# A minibinder against a Pedobacter luciferase family protein

A lone phenylalanine is the only aromatic residue in the binding site of this target, a luciferase family protein from Pedobacter. The site is largely helical, with leucines, valines and isoleucine alongside several polar residues.

Target sequence: MLALVYDSLLKLHLIVFQPEKLNWFDELEEEISKWEGTTIQLHKFGGTQFNFQHKELGHLHSNGVLDILFNRKLKAELIADGRASEHHVFIKSGWVSFQIKAHADVKKALELMQLAYQRTHK

Starting binder, 87 residues: SKEEARIKEEERKFMKHLKRVLPLQLPQVAATDGAAELAAFYARELALFLKNGKKQHPKFSPSFQSSVESEIGSFLFKAGQIVIAKQ

Predicted starting complex, target first:
Amino acid sequence: MLALVYDSLLKLHLIVFQPEKLNWFDELEEEISKWEGTTIQLHKFGGTQFNFQHKELGHLHSNGVLDILFNRKLKAELIADGRASEHHVFIKSGWVSFQIKAHADVKKALELMQLAYQRTHK
Amino acid sequence: SKEEARIKEEERKFMKHLKRVLPLQLPQVAATDGAAELAAFYARELALFLKNGKKQHPKFSPSFQSSVESEIGSFLFKAGQIVIAKQ
């Protein structure tokens, strides 16, 4: 079954049973879209991809996992500080993961994305 | 009232999300070798979506429920046209 079909079934579930999560995702997307040079697109396997110019900053999966790309030094610091966790697949990369489980996590997710944003356009 | 305004906002967001999700599936029906099977799968899943949606959101108005049913019907019609075109 195609990844986009699975993503759509999850979104249908969220629309009915957990619509607040979709609203949290909208808040995150709306705020990031205000940042100069950012664009938002459908991610290849579902969810939302965030770009600065033509480079990926990160992507939000429909299950609430936000994957963000950093250099390896900053990744190590973020994991050590408990602000993010290691990516379950790309463990030898700069990718980190952050789970959005509550409304308050939107602000924490924005802080991580802003950090990634600041490093890419400097 | 405040309650009526809250329900209307929930209806608006529900439809916004549904309208965002459904069109993404038409390219999948067009691309798959099993287009008839995938279209039938969506018909079953969206029937469950309607049933569960009414249960989870009993305060949505009858006119809104009709608009949701119409949106789903339009999608399933388009999926069926793709199935026919591939035959």

All structures and binding effects here are computed predictions, not measurements.

Swaps always refer to the binder, and target residues are marked as such. Each design is built from and compared with the best so far, called the reference, which is initially the starting binder.

## The hydrophobic stretch from target L4 to F17

Are Q28D and N52T worth making?

Prediction: Probably not; binding falls sharply. Q28, in the binder's first helix, rests against target L4 and V5, while N52, in the second, meets target F17. The variant cannot be placed reliably. Aspartate's charge may suit these nonpolar neighbors poorly, but either swap could be responsible.

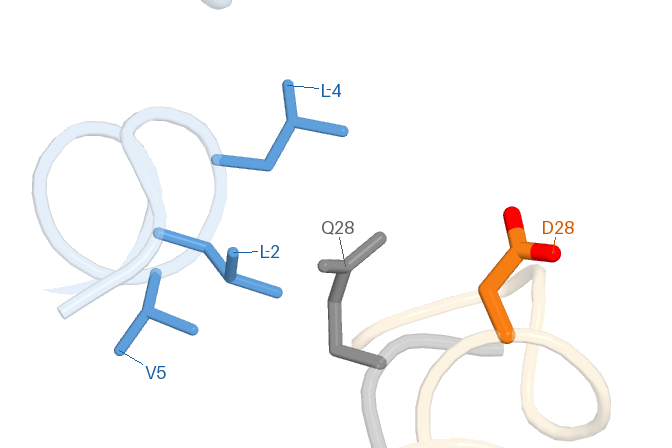
Q28D near target L2, L4 and V5, overlaid on the reference pose, with the old side chain gray, the new one orange and target residues blue. Here and below, any dashes link polar atoms that lie close in one sampled model; the text follows the consensus of the predictions, so the two can differ.

Do Y42D and F49Y make a better binder?

Prediction: No, a much poorer one. In the second helix, Y42 grazes target V5, and F49 covers target L12, I15 and V16. No dependable pose emerges after the swaps. Both bring more polarity to a greasy surface, a plausible shared cost.

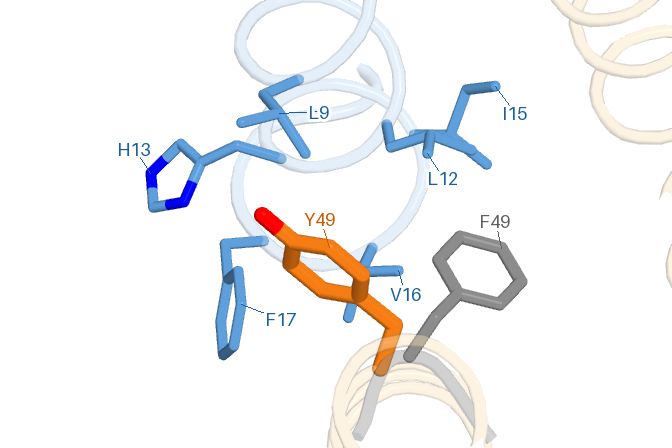
F49Y beside target L9, L12, H13, I15, V16 and F17.

Do P23A and Y42F sacrifice binding strength?

Prediction: No, strength improves. F42 settles against target V5, which tyrosine only grazed. Binder H17 gains a hydrogen bond to target D26, and binder Q25 gains one to the backbone of target L4. Position 23 has no lasting target contact either way, but replacing proline may steady the first helix. The credit cannot be divided, and both swaps enter the reference.

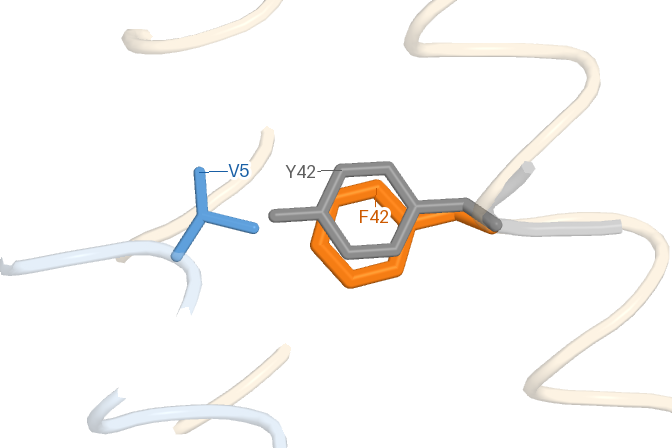
Y42F beside target V5.

Is binding enhanced by F49T and N52D?

Prediction: No, it is essentially unaltered. T49 only brushes target L12 and V16, giving up the ring's broad coverage, while D52 still meets target F17. New hydrogen bonds from binder Q28 to the target backbone may compensate, although binder H17 and Q25 lose the bonds they just gained. The reference stays.

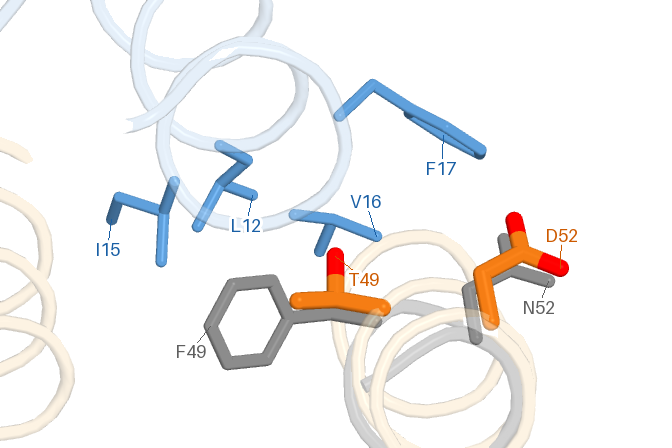
F49T and N52D beside target L12, I15, V16 and F17.

In which direction do Q28W and F49W shift affinity?

Prediction: Steeply downward. In this reference, Q28 only skims target L4, while F49 covers its usual hydrophobic patch. With tryptophan at both positions, the model finds no trustworthy arrangement. Crowding is plausible, but this design cannot show where.

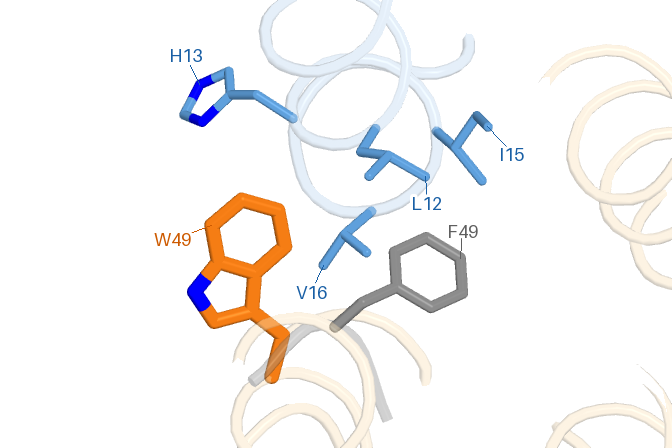
F49W overlaid on the reference pose, near target L12, H13, I15 and V16.

## Around target S8, L9 and K11

Do Q25E and G53A affect binding?

Prediction: They do not appear to. In the first helix, E25 keeps glutamine's hydrogen bond to target S8 but loses its contacts with target V5 and the L4 backbone. A carboxylate can accept serine's hydrogen, yet cannot donate to a backbone carbonyl. In the second helix, A53 only grazes target V16, as glycine did. Neither swap is kept.

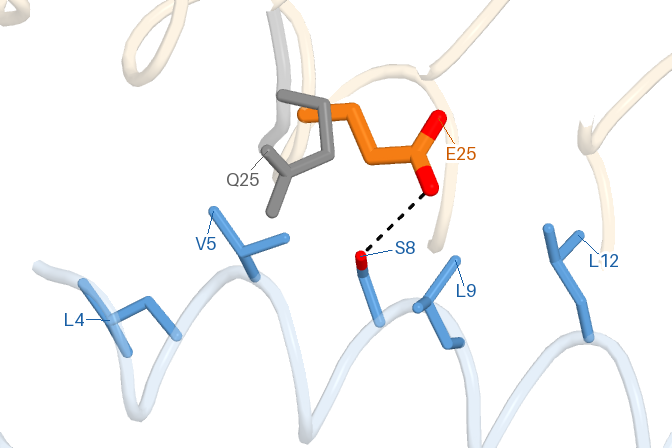
Q25E among target L4, V5, S8, L9 and L12.

Is it worth introducing F41W and E45Y?

Prediction: Probably not; binding falls. Both second-helix positions still lean on target L9, and Y45 also reaches target L12, but binder F42 loses its hold on target V5. The larger rings may disturb their neighbor's fit. Added contact need not mean a better interface.

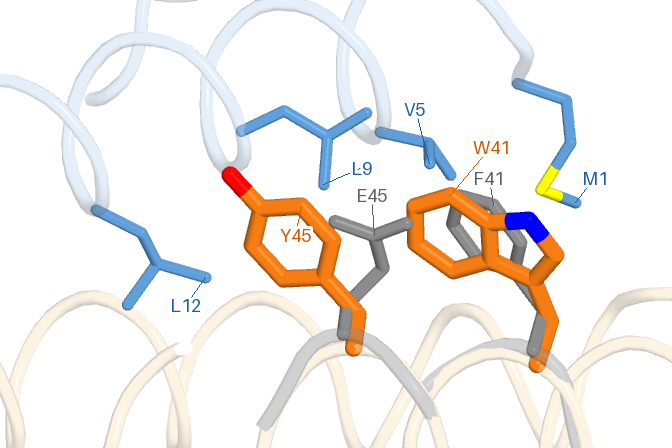
E45Y and F41W near target M1, V5, L9 and L12.

Is the version with R20Q and E45R a better binder?

Prediction: No, the two are on par. Position 20, in the first helix, trades a salt bridge with target D26 for a hydrogen bond to target K11. R45 lies against target L9 as glutamate did, suggesting that its carbon stem matters more than its charge. The reference is unchanged.

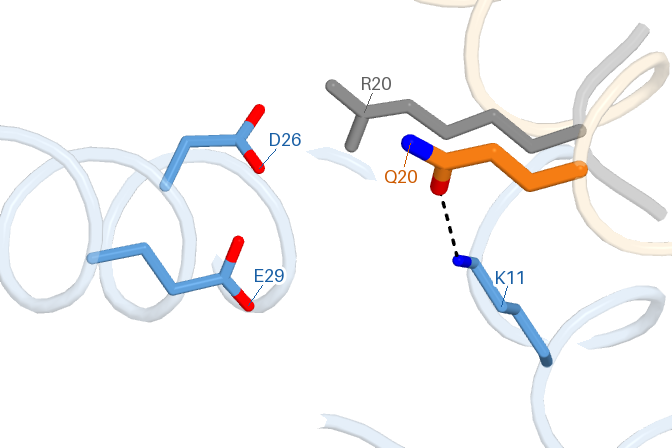
R20Q with target K11, D26 and E29.

## The target's I15 to F17 patch and its neighbors

Do F49W and N52R cost binding strength?

Prediction: No, strength is preserved. W49 retains phenylalanine's contacts with target L12, I15 and V16 and adds a hydrogen bond to the L12 backbone. R52 stays against target F17. Tryptophan can evidently fit here, which casts suspicion on Q28W in the earlier pairing. Without a gain, neither swap is adopted.

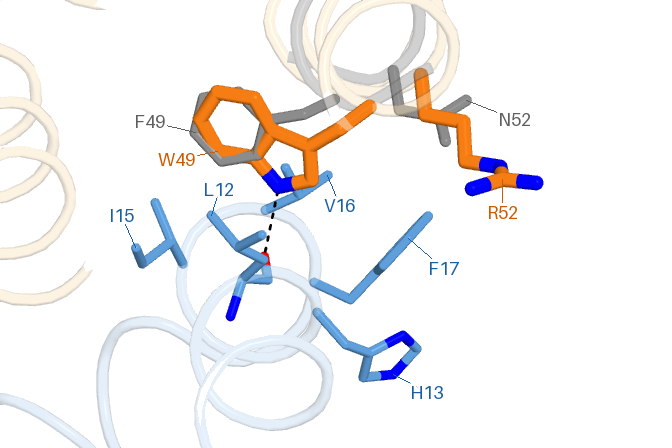
F49W and N52R beside target L12, H13, I15, V16 and F17.

Do F41M and E45A enhance binding?

Prediction: No, it is much the same. M41 takes over the ring's contact with target L9, while A45 only brushes target L9 and L12. This edge seems content with a flexible nonpolar chain and less bulk. The reference stays.

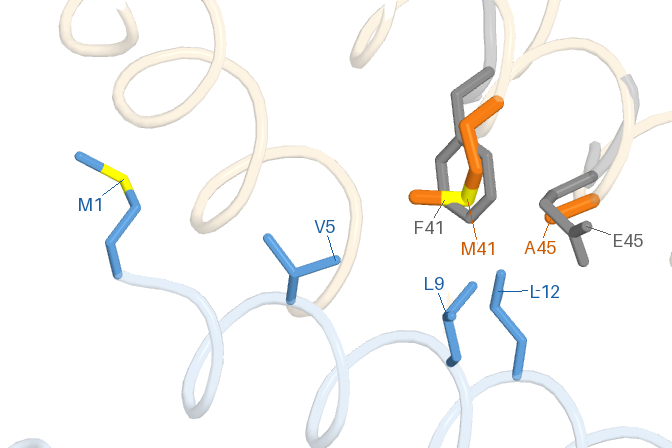
F41M and E45A near target M1, V5, L9 and L12.

Which way do F14H and L24D move affinity?

Prediction: Far downward. In the first helix, F14 rests on target I15, and L24 lightly touches target L4, S8 and L42. The variant has no reliable pose. Both swaps exchange hydrophobic groups for polar ones, which probably cost more to withdraw from water.

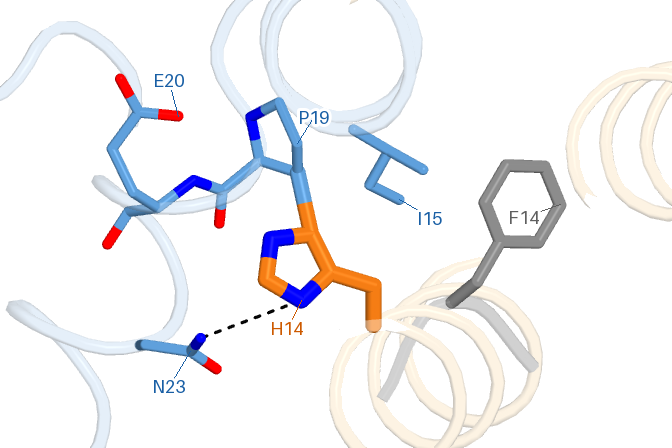
F14H near target I15, P19, E20 and N23.

## Where both binder helices meet the target

Do Q25M and F42Y change how well the binder binds?

Prediction: They seem to: binding improves. M25 gives up glutamine's hydrogen bonds to target L4 and S8 and instead lies against target S8 and L12. Y42, the starting residue restored, now touches both target V5 and L9. Nearby, binder V21 adds contact with target S8 and I15, and binder H17 switches its hydrogen bond from target D26 to N23. Better nonpolar packing is a reasonable explanation, though neither swap is tested alone. Both pass into the new reference.

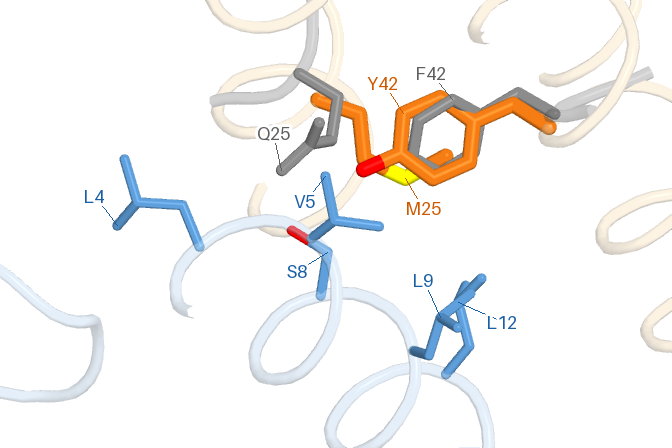
Q25M and F42Y among target L4, V5, S8, L9 and L12.

Are F49Y and G53K worthwhile?

Prediction: Probably not; binding drops a long way. Y49 keeps target L12 and V16 but loses I15, and K53 only skims target V16, like glycine. These modest changes do not explain so large a fall, though a hydroxyl and a charge may be unwelcome beside this patch.

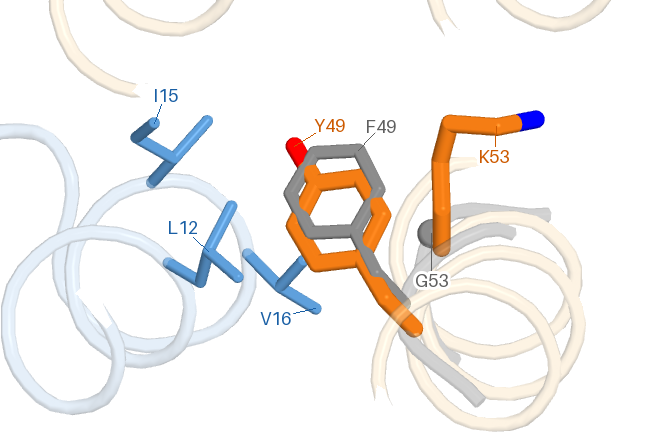
F49Y and G53K beside target L12, I15 and V16.

Do F14Y and E45A give a better binder?

Prediction: No, a comparable one. Y14 preserves the ring contact with target I15, so there seems to be room for a hydroxyl. A45 makes only faint contact with target L9, and binder Y42 loses its contact there, at no evident cost. Neither swap carries forward.

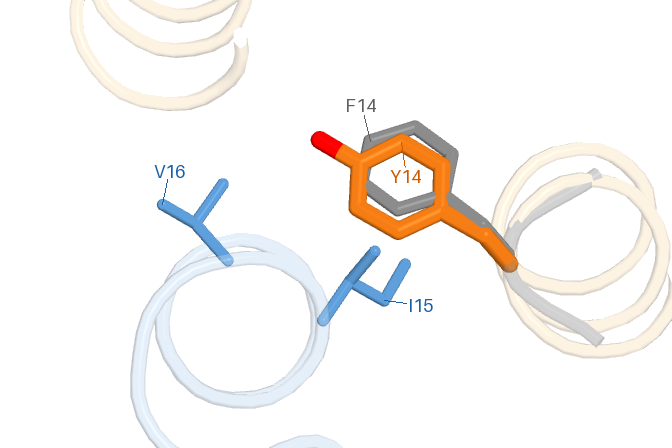
F14Y near target I15 and V16.

Is strength sacrificed by V21M and Y42M?

Prediction: Yes, heavily. V21, in the first helix, nestles among target S8, K11, L12 and I15, and methionine there loses L12. M42 makes no lasting target contact, whereas tyrosine spanned target V5 and L9. Both replacements are hydrophobic, so shape is the likelier problem.

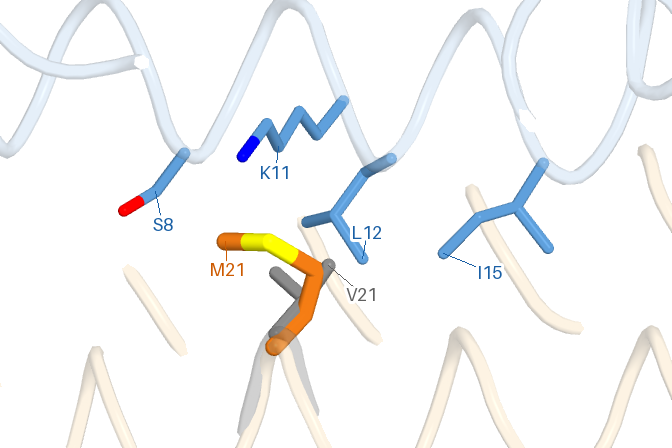
V21M among target S8, K11, L12 and I15.

## The two ends of the hydrophobic stretch

Is binding enhanced with Q28M and Q56D?

Prediction: No, it is greatly diminished. In the current reference, Q28 lies against target M1, L4 and V5 and hydrogen-bonds to the L4 backbone and S8. Q56, in the second helix, rests on target V16 and F17. The variant cannot be positioned with confidence. Methionine cannot replace those bonds, and aspartate puts a charge beside nonpolar groups; either could matter.

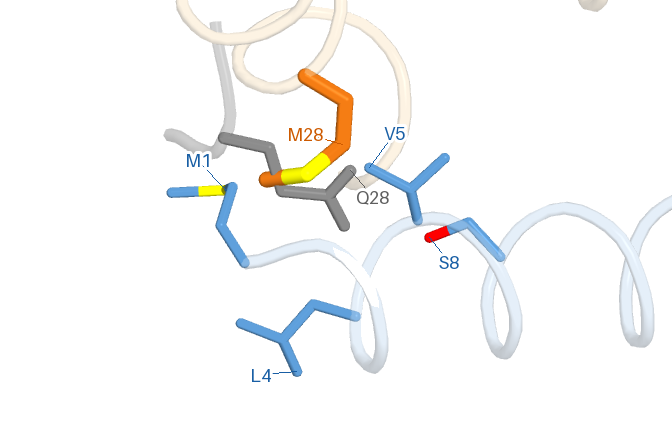
Q28M near target M1, L4, V5 and S8.

Where do F14L and F49K take affinity?

Prediction: Sharply downward. The binder shifts, with L14 meeting target P19 instead of I15, and K49 leaving the hydrophobic patch for target F17. Binder K16 and R20 lose their salt bridges to target D26, and binder H17 loses its bond to target N23. Removing both rings, while introducing a charge, may unseat the binder.

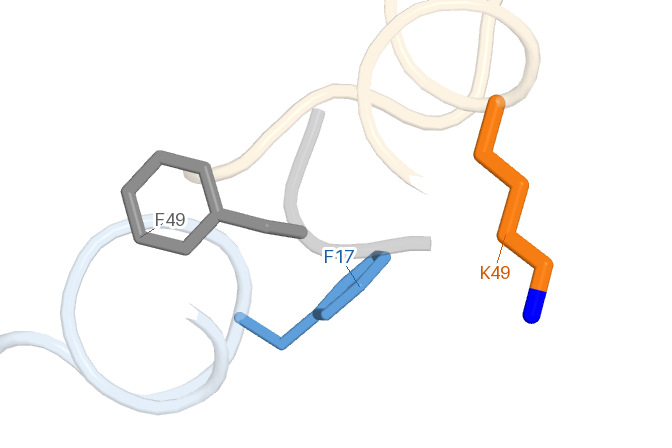
F49K near target F17, with the old binder overlaid on the new pose.

Do L38I and F49Y affect binding?

Prediction: They seem to: binding weakens. In the second helix, L38 touches target V5, but isoleucine, branching closer to the backbone, does not hold that contact. Y49 meets target L12, H13, V16 and F17, again missing I15. Every design containing F49Y fares worse, though always with a second swap present.

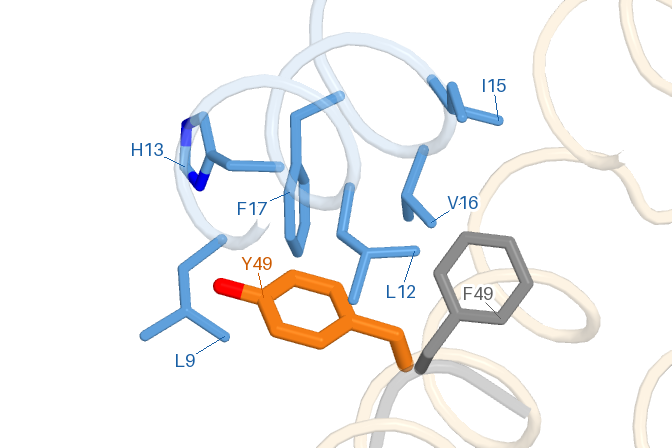
F49Y with target L9, L12, H13, I15, V16 and F17.

## What this target asks of a binder

The best design comes from the Q25M and F42Y step. It differs from the start only by P23A and Q25M, and is predicted to bind far better.

Final binder: SKEEARIKEEERKFMKHLKRVLALMLPQVAATDGAAELAAFYARELALFLKNGKKQHPKFSPSFQSSVESEIGSFLFKAGQIVIAKQ

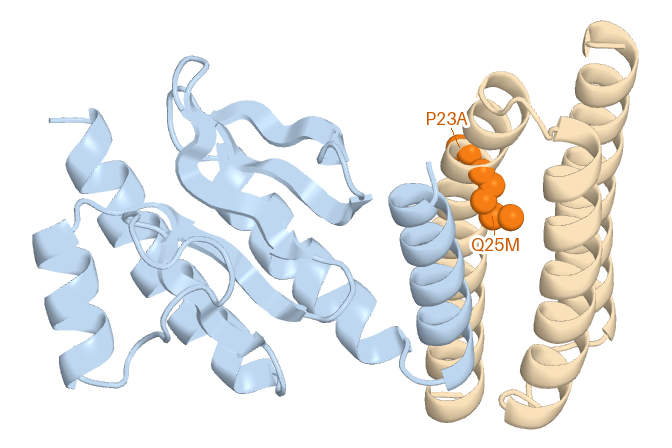
The final complex, with the target pale blue, the binder pale orange and side chains that differ from the start as orange spheres.

The predictions favor close nonpolar coverage of target V5, L9, L12, I15 and V16. On the binder, that means compact V21, methionine at 25, leucines at 24, 38 and 46, and phenylalanine or tyrosine at 14 and 42. Position 49 takes phenylalanine or tryptophan, with threonine tolerated in one pairing. Alanine at 23 may support the helix.

Polar binder residues frame this core. Q28 bonds to target L4 and S8, H17 to target N23, and H57 to the backbone of target V16, while Q56 covers target V16 and F17. Binder K16 and R20 pair with target D26, though the R20 bridge appears replaceable. Positions 41, 45 and 52 allow some variety.

Because every swap comes paired, the cautions are inferences. The predictions disfavor replacing Q28, placing tyrosine or lysine at 49, enlarging 41 and 45 together, and putting aspartate at 24, 42 or 56. Even hydrophobic replacements at 21, 38 and 42 appear risky when they change the side chain's shape.